The binder covers a surface of strands, loops and flanking helix on a SPOR domain-containing protein from unclassified Gemmatimonadota. All structures and binding effects described here are computed, not measured.

Target sequence: MFAVQVLAVRSAAQVDEMLTRLKVMGFDGRVVRDTSGLFKIRVGRYATRDEATQTQRRLKTKLGGQPFVVEEP

Starting binder, a 74-residue minibinder and the first parent sequence: SEEEELGLLKERVRAYRLGVKYADMYEKAKSKKARKKVIKKILKKFNFDASDEEAMAVFREYAAQARRELKRLQ

This is the structural model for those sequences.
Amino acid sequence: MFAVQVLAVRSAAQVDEMLTRLKVMGFDGRVVRDTSGLFKIRVGRYATRDEATQTQRRLKTKLGGQPFVVEEP
Amino acid sequence: SEEEELGLLKERVRAYRLGVKYADMYEKAKSKKARKKVIKKILKKFNFDASDEEAMAVFREYAAQARRELKRLQ
């Protein structure tokens, strides 16, 4: 499965801000927390890299920077 | 369609090459100061607001994936 990572932060307030911003733009954000406590904000769960890439392009246009596709179990 | 599939492939390759470019800049930095400047560029470009160590662990994994995918697509 593939998803688009849009932000990685340690601040819960920044997570809440990004999740709200994503919802306003029509995306459902997910929070993944690694063992270090870093919050990773991701969009989607896609079967293919191409599907995730479509979403990555849309998110780059709306958020800027370089959102990137990640593989998830 | 073939046109849509080719367009998506080009966007994937562009994204992978960008990730590899920044990873190469990090590896080629010749001083701690230069390396730290590159890390800050990576954090800003790829949307990290975390310690250098945490961000680079995640980014290195992505860059390794990007290198593998570029090799497969050759």

The first mutant is L8K+Q65I. Binder Leu8 rests on target Asp50 and Gln54, while binder Gln65 meets target Arg49 and hydrogen-bonds to the Val69 backbone. The pair is predicted to make a looser binder than the parent sequence. No reliable pose emerges; lost packing or the lost hydrogen bond could be responsible.

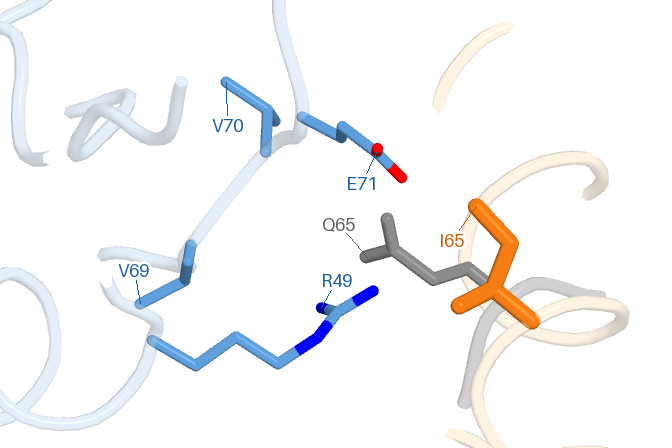
Q65I, overlaid on the parent pose, near target Arg49 and Val69 (old side chain gray, new orange, target blue). In every panel, a dashed line is a polar contact in that particular model; the discussion ignores those that don't recur across predictions.

In A15G+L18G+E54D, binder Ala15 grazes target Gln66, binder Leu18 lies against it, and binder Glu54 forms a salt bridge with target Arg10. Judged against the parent sequence, predicted binding is diminished. The binder's placement is uncertain. Glycines may weaken helix 1, and aspartate may shorten the bridge's reach.

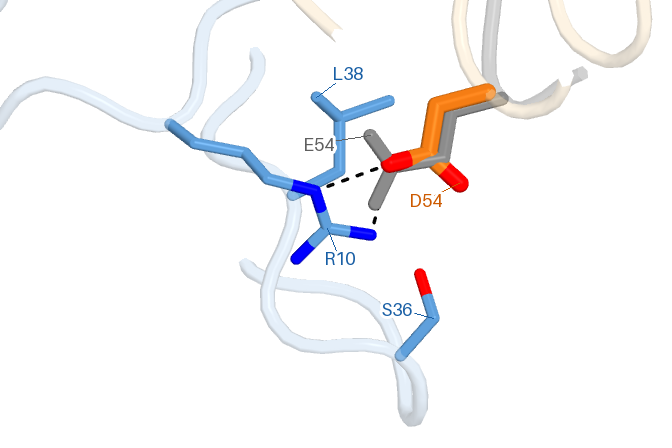
E54D beside target Arg10.

L8I+R12N+A50M changes binder Leu8 together with Arg12, which pairs with target Asp50, and loop residue Ala50, which skims target Ala8 and Leu38. Predicted affinity is compromised. No dependable complex forms, and the missing salt bridge is only one possible cause.

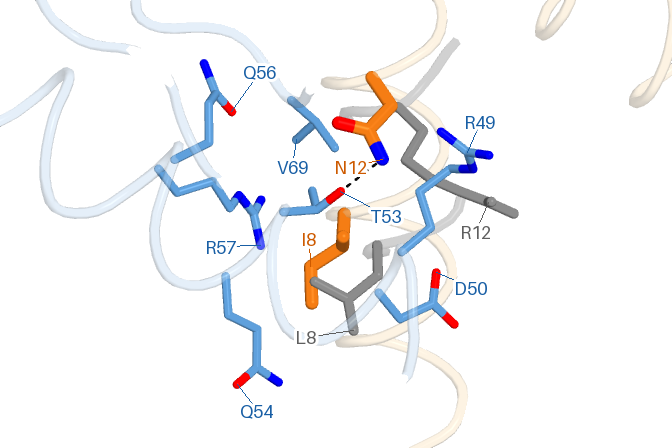
R12N and L8I facing target Arg49, Asp50, Thr53 and Gln54.

F48E+A50V+Q65L revisits binder Ala50 and Gln65 and replaces Phe48, a loop residue lying on target Ala8 and Phe68. This mutant is predicted to be a looser binder than the parent sequence. Its pose is unresolved, though a carboxylate would plausibly suit that nonpolar patch poorly.

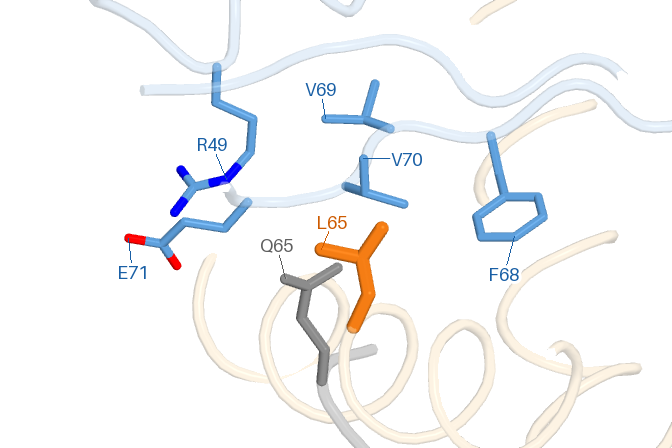
Q65L near target Arg49, Phe68 and Val69.

K33E reverses a charge in binder helix 2, where lysine has no lasting target contact. It confers no appreciable change in predicted binding. Glutamate also stays clear of the target, presumably explaining the indifference, and is not kept.

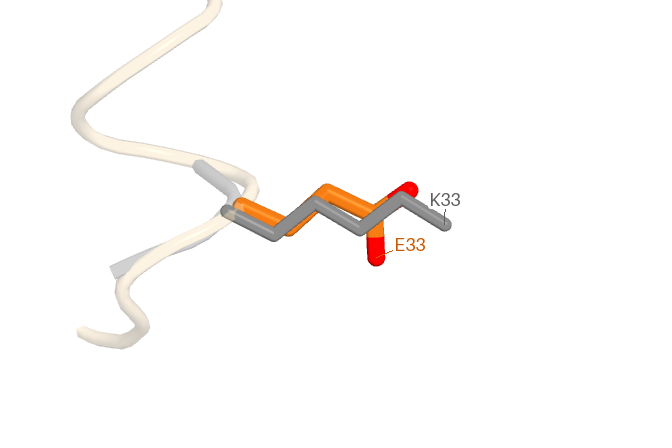
K33E, with no target residue nearby.

K40A+N47F alters binder Lys40, outside the interface, and Asn47, a loop residue that touches target Leu7 and hydrogen-bonds to the Val6 and Ala8 backbones. Predicted affinity is improved, and this mutant becomes the parent sequence. Binder Phe47 keeps the main-chain bond to target Ala8 and spreads across target Val6, Leu7, Leu63, Gly64, Gly65 and Pro67. Burying a ring on this largely nonpolar surface probably outweighs the lost side-chain hydrogen bond, although neither mutation is tested alone.

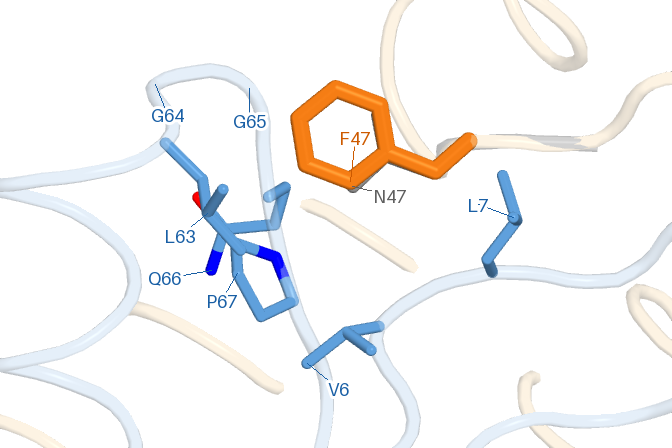
N47F among target Val6, Leu7, Leu63 and Pro67.

R14W removes a helix 1 arginine that sits near the like charge of target Lys60. It is expected to leave the binder neither tighter nor looser, and is set aside. Tryptophan only brushes target Lys60 and Gln66, suggesting that the repulsion is minor and that the ring buries little.

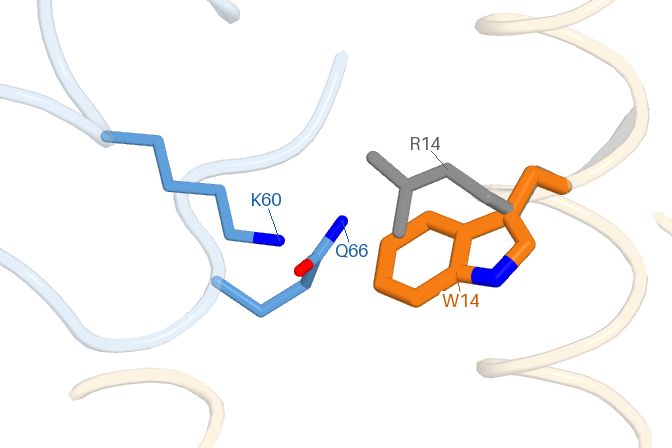
R14W near target Lys60 and Gln66.

G19V adds a side chain in helix 1, where glycine makes no steady contact. Judged against the parent sequence, it confers greatly improved predicted binding and is carried forward. Binder Val19 reaches target Phe68. Binder Leu8 and Glu11 now meet target Thr53, and Glu11 bonds to target Gln56, while some packing by binder residues 45 to 47 lapses. Valine probably fills a gap over the aromatic ring and may also steady the helix.

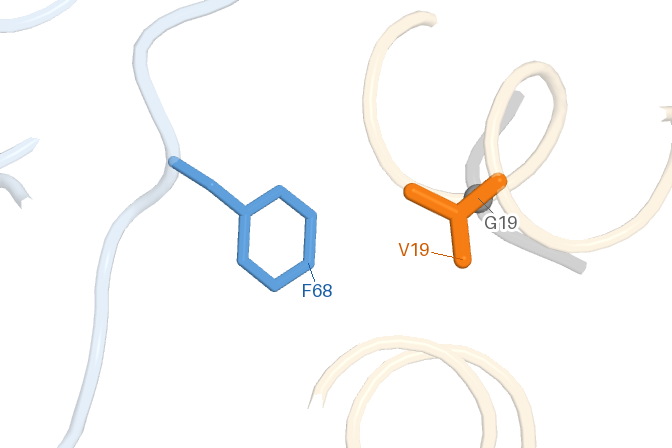
G19V beside target Phe68.

L8F enlarges the binder leucine now lying across target Asp50, Thr53 and Gln54. Predicted affinity is compromised. Phenylalanine keeps Asp50 and Gln54 but loses Thr53, so a flat ring seems to fit this helical surface less well.

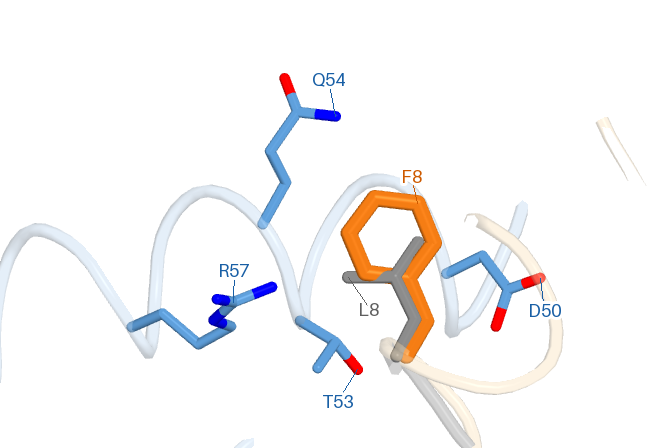
L8F against target Asp50, Thr53 and Gln54.

G7E+L8G+Y62T changes that same leucine, binder Gly7, which skims target Arg57, and binder Tyr62, which bonds to target Gln5 and leans on Phe68. The predicted result is a much looser binder. No convincing pose is found, perhaps because helices 1 and 3 both lose packing.

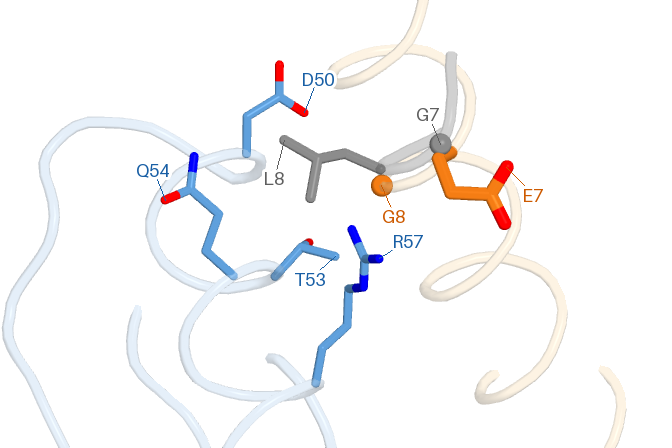
L8G and G7E near target Thr53, Gln54 and Arg57.

Y62F removes only the hydroxyl that bonds to target Gln5. Against the parent sequence, it confers essentially no change in predicted binding and is not adopted. The ring contacts target Gln5, Phe68 and Val70, suggesting that the hydrogen bond is dispensable while aromatic packing remains.

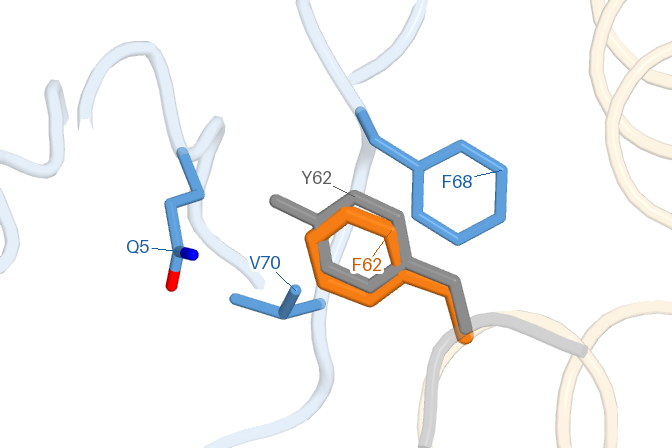
Y62F beside target Gln5, Phe68 and Val70.

In R12A+F46L+A66V, binder Arg12 engages target Arg49, Asp50 and Thr53, binder Phe46 rests on target Gln66, and binder Ala66 grazes target Phe68. Predicted affinity is severely compromised. The binder cannot be placed reliably; losing either the salt bridge or the ring could contribute.

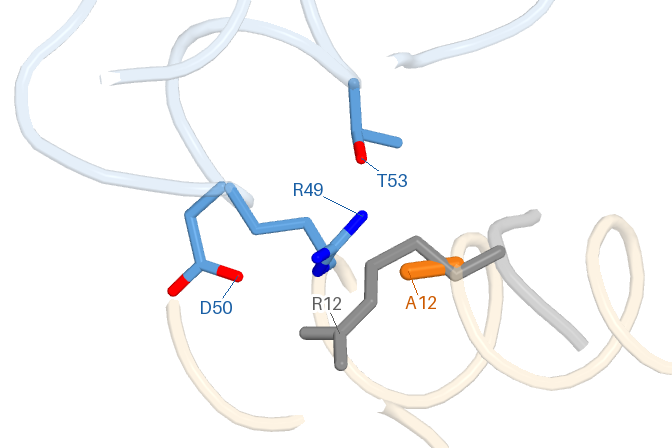
R12A facing target Arg49, Asp50 and Thr53.

K45R+Y62F+E69F combines the hydroxyl removal with changes to binder Lys45, whose backbone bonds to target Gln66, and binder Glu69, the salt-bridge partner of target Arg49. It is expected to make a far looser binder. The pose shifts: binder Phe62 meets target Asp16, Glu17 and Thr20, while the other new residues find no steady partner. Since Y62F alone is tolerated and K45R conserves charge, suspicion falls on the lost bridge.

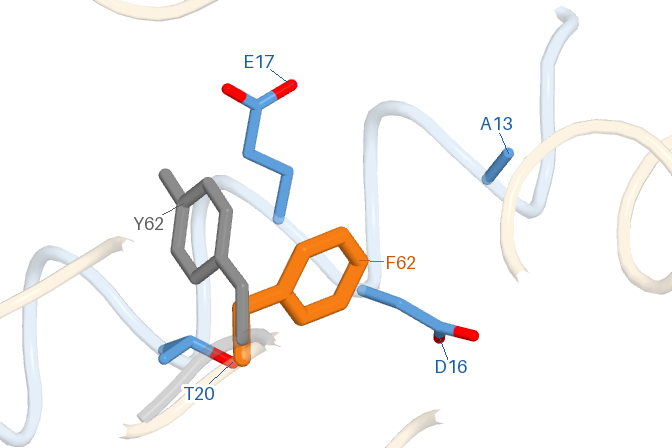
Y62F near target Asp16, Glu17 and Thr20, with the parent binder overlaid on the mutant's pose.

L8M+L18R+A50R replaces binder Leu8 on the target helix, Leu18 on target Gln66, and Ala50, now against target Arg10. Relative to the parent sequence, it confers sharply diminished predicted binding. No trustworthy pose remains, but an arginine beside target Arg10 could well be repelled.

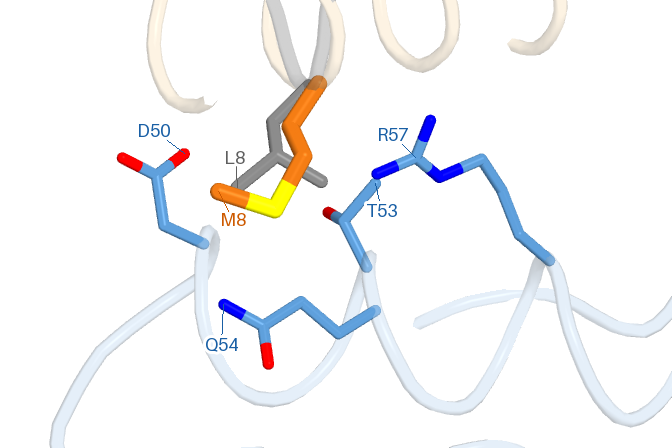
L8M, overlaid on the parent pose, near target Asp50, Thr53 and Gln54.

F46K puts a charge in place of the helix 2 ring that touches target Gln66. Predicted affinity is badly compromised. The complex is poorly defined, suggesting that a flexible, charged chain cannot supply the ring's packing.

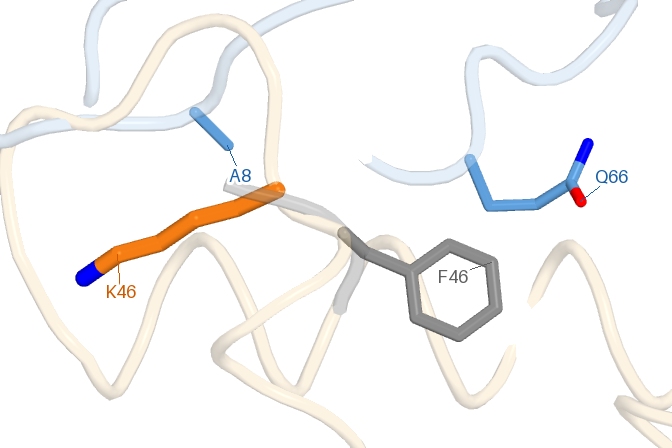
F46K, overlaid on the parent pose, near target Ala8 and Gln66.

F46L exchanges the same ring for an aliphatic side chain. This is predicted to make the binder much looser than the parent sequence. Leucine still meets target Gln66, but binder Phe47 loses target Leu7 and its backbone bond to Ala8. Binder Glu11 also releases target Gln56, and a new salt bridge from binder Glu61 to target Lys40 does not compensate. Phe46 apparently braces the adjoining binder loop.

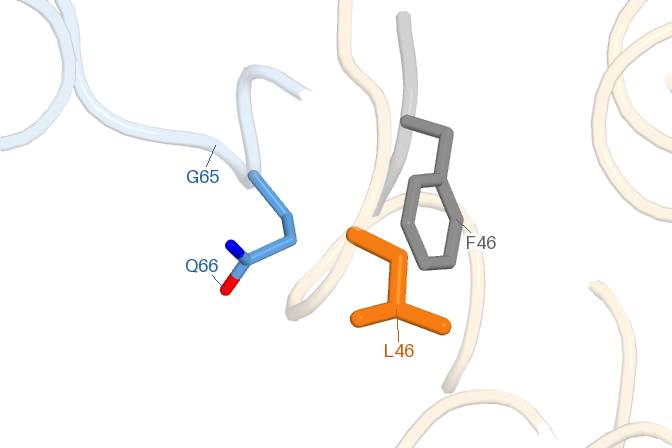
F46L beside target Gly65 and Gln66.

K45R alone alters the binder lysine that lies against target Gln66 and bonds to its backbone. It confers no real change in predicted binding, and the parent sequence stands. Arginine keeps both interactions and adds target Gly65, while binder Glu11 loses its bond to target Gln56. The main chain probably matters most here.

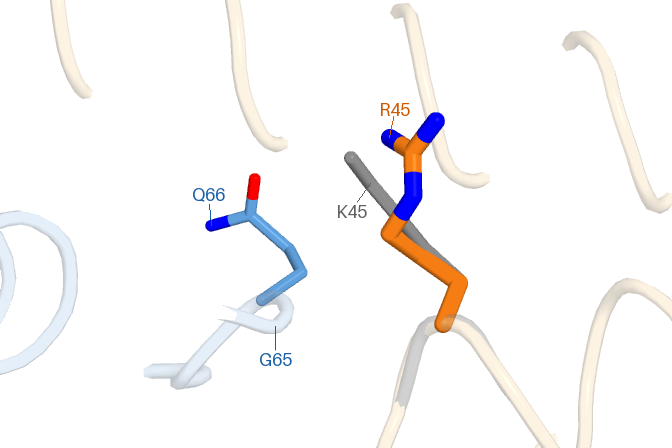
K45R beside target Gly65 and Gln66.

A15I+K45I+F48I changes that lysine, binder Phe48 on target Ala8, and binder Ala15, which scarcely reaches target Gln56, Gln66 and Phe68. Predicted affinity is improved, and the mutations are kept. Binder Ile15 packs against the residues alanine only approaches, Ile45 preserves the backbone bond, and Ile48 still covers target Ala8. Elsewhere, binder Glu4 gains a bond to target Gln54, while binder Glu11 and Leu18 let go of target Gln56 and Gln66, respectively. Better filling at position 15 is a plausible cause, but no mutant isolates it.

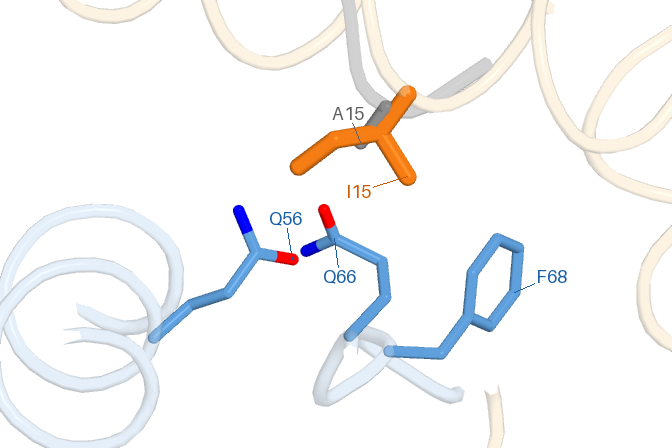
A15I among target Gln56, Gln66 and Phe68.

The best design overall is A15I+G19V+K40A+K45I+N47F+F48I, predicted to bind far better than the starting binder: SEEEELGLLKERVRIYRLVVKYADMYEKAKSKKARKKVIAKILKIFFIDASDEEAMAVFREYAAQARRELKRLQ

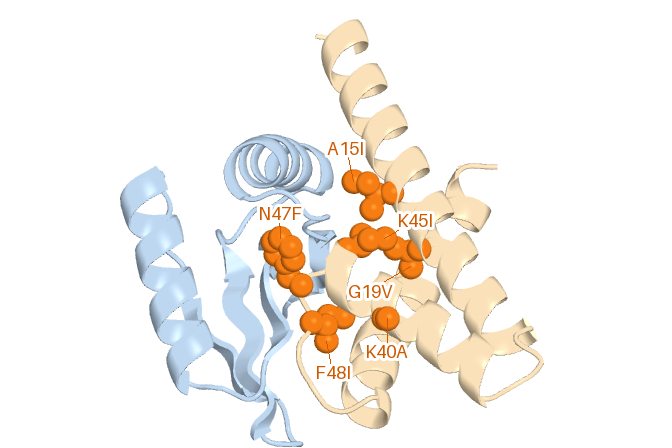
The final complex, with the target pale blue, the binder pale orange and the mutated side chains as orange spheres.

The predictions favor nonpolar packing around target Phe68, most clearly from valine at binder position 19, and probably from isoleucine at 15 and an aromatic ring at 62. They also favor a loop whose backbone pairs with target Ala8, with phenylalanine at binder position 47 covering target Leu7 and Leu63 and another at 46 apparently supporting it. Binder position 45 accepts varied side chains while its backbone bond survives.

At the edges, the favored designs retain binder Leu8 and the salt bridges from binder Arg12, Glu54 and Glu69 to target Asp50, Arg10 and Arg49, respectively, although these bridges are altered only alongside other mutations. The predictions argue against leucine or lysine at binder position 46 and phenylalanine at 8 and, less certainly, against glycine or new charges where nonpolar side chains meet the target.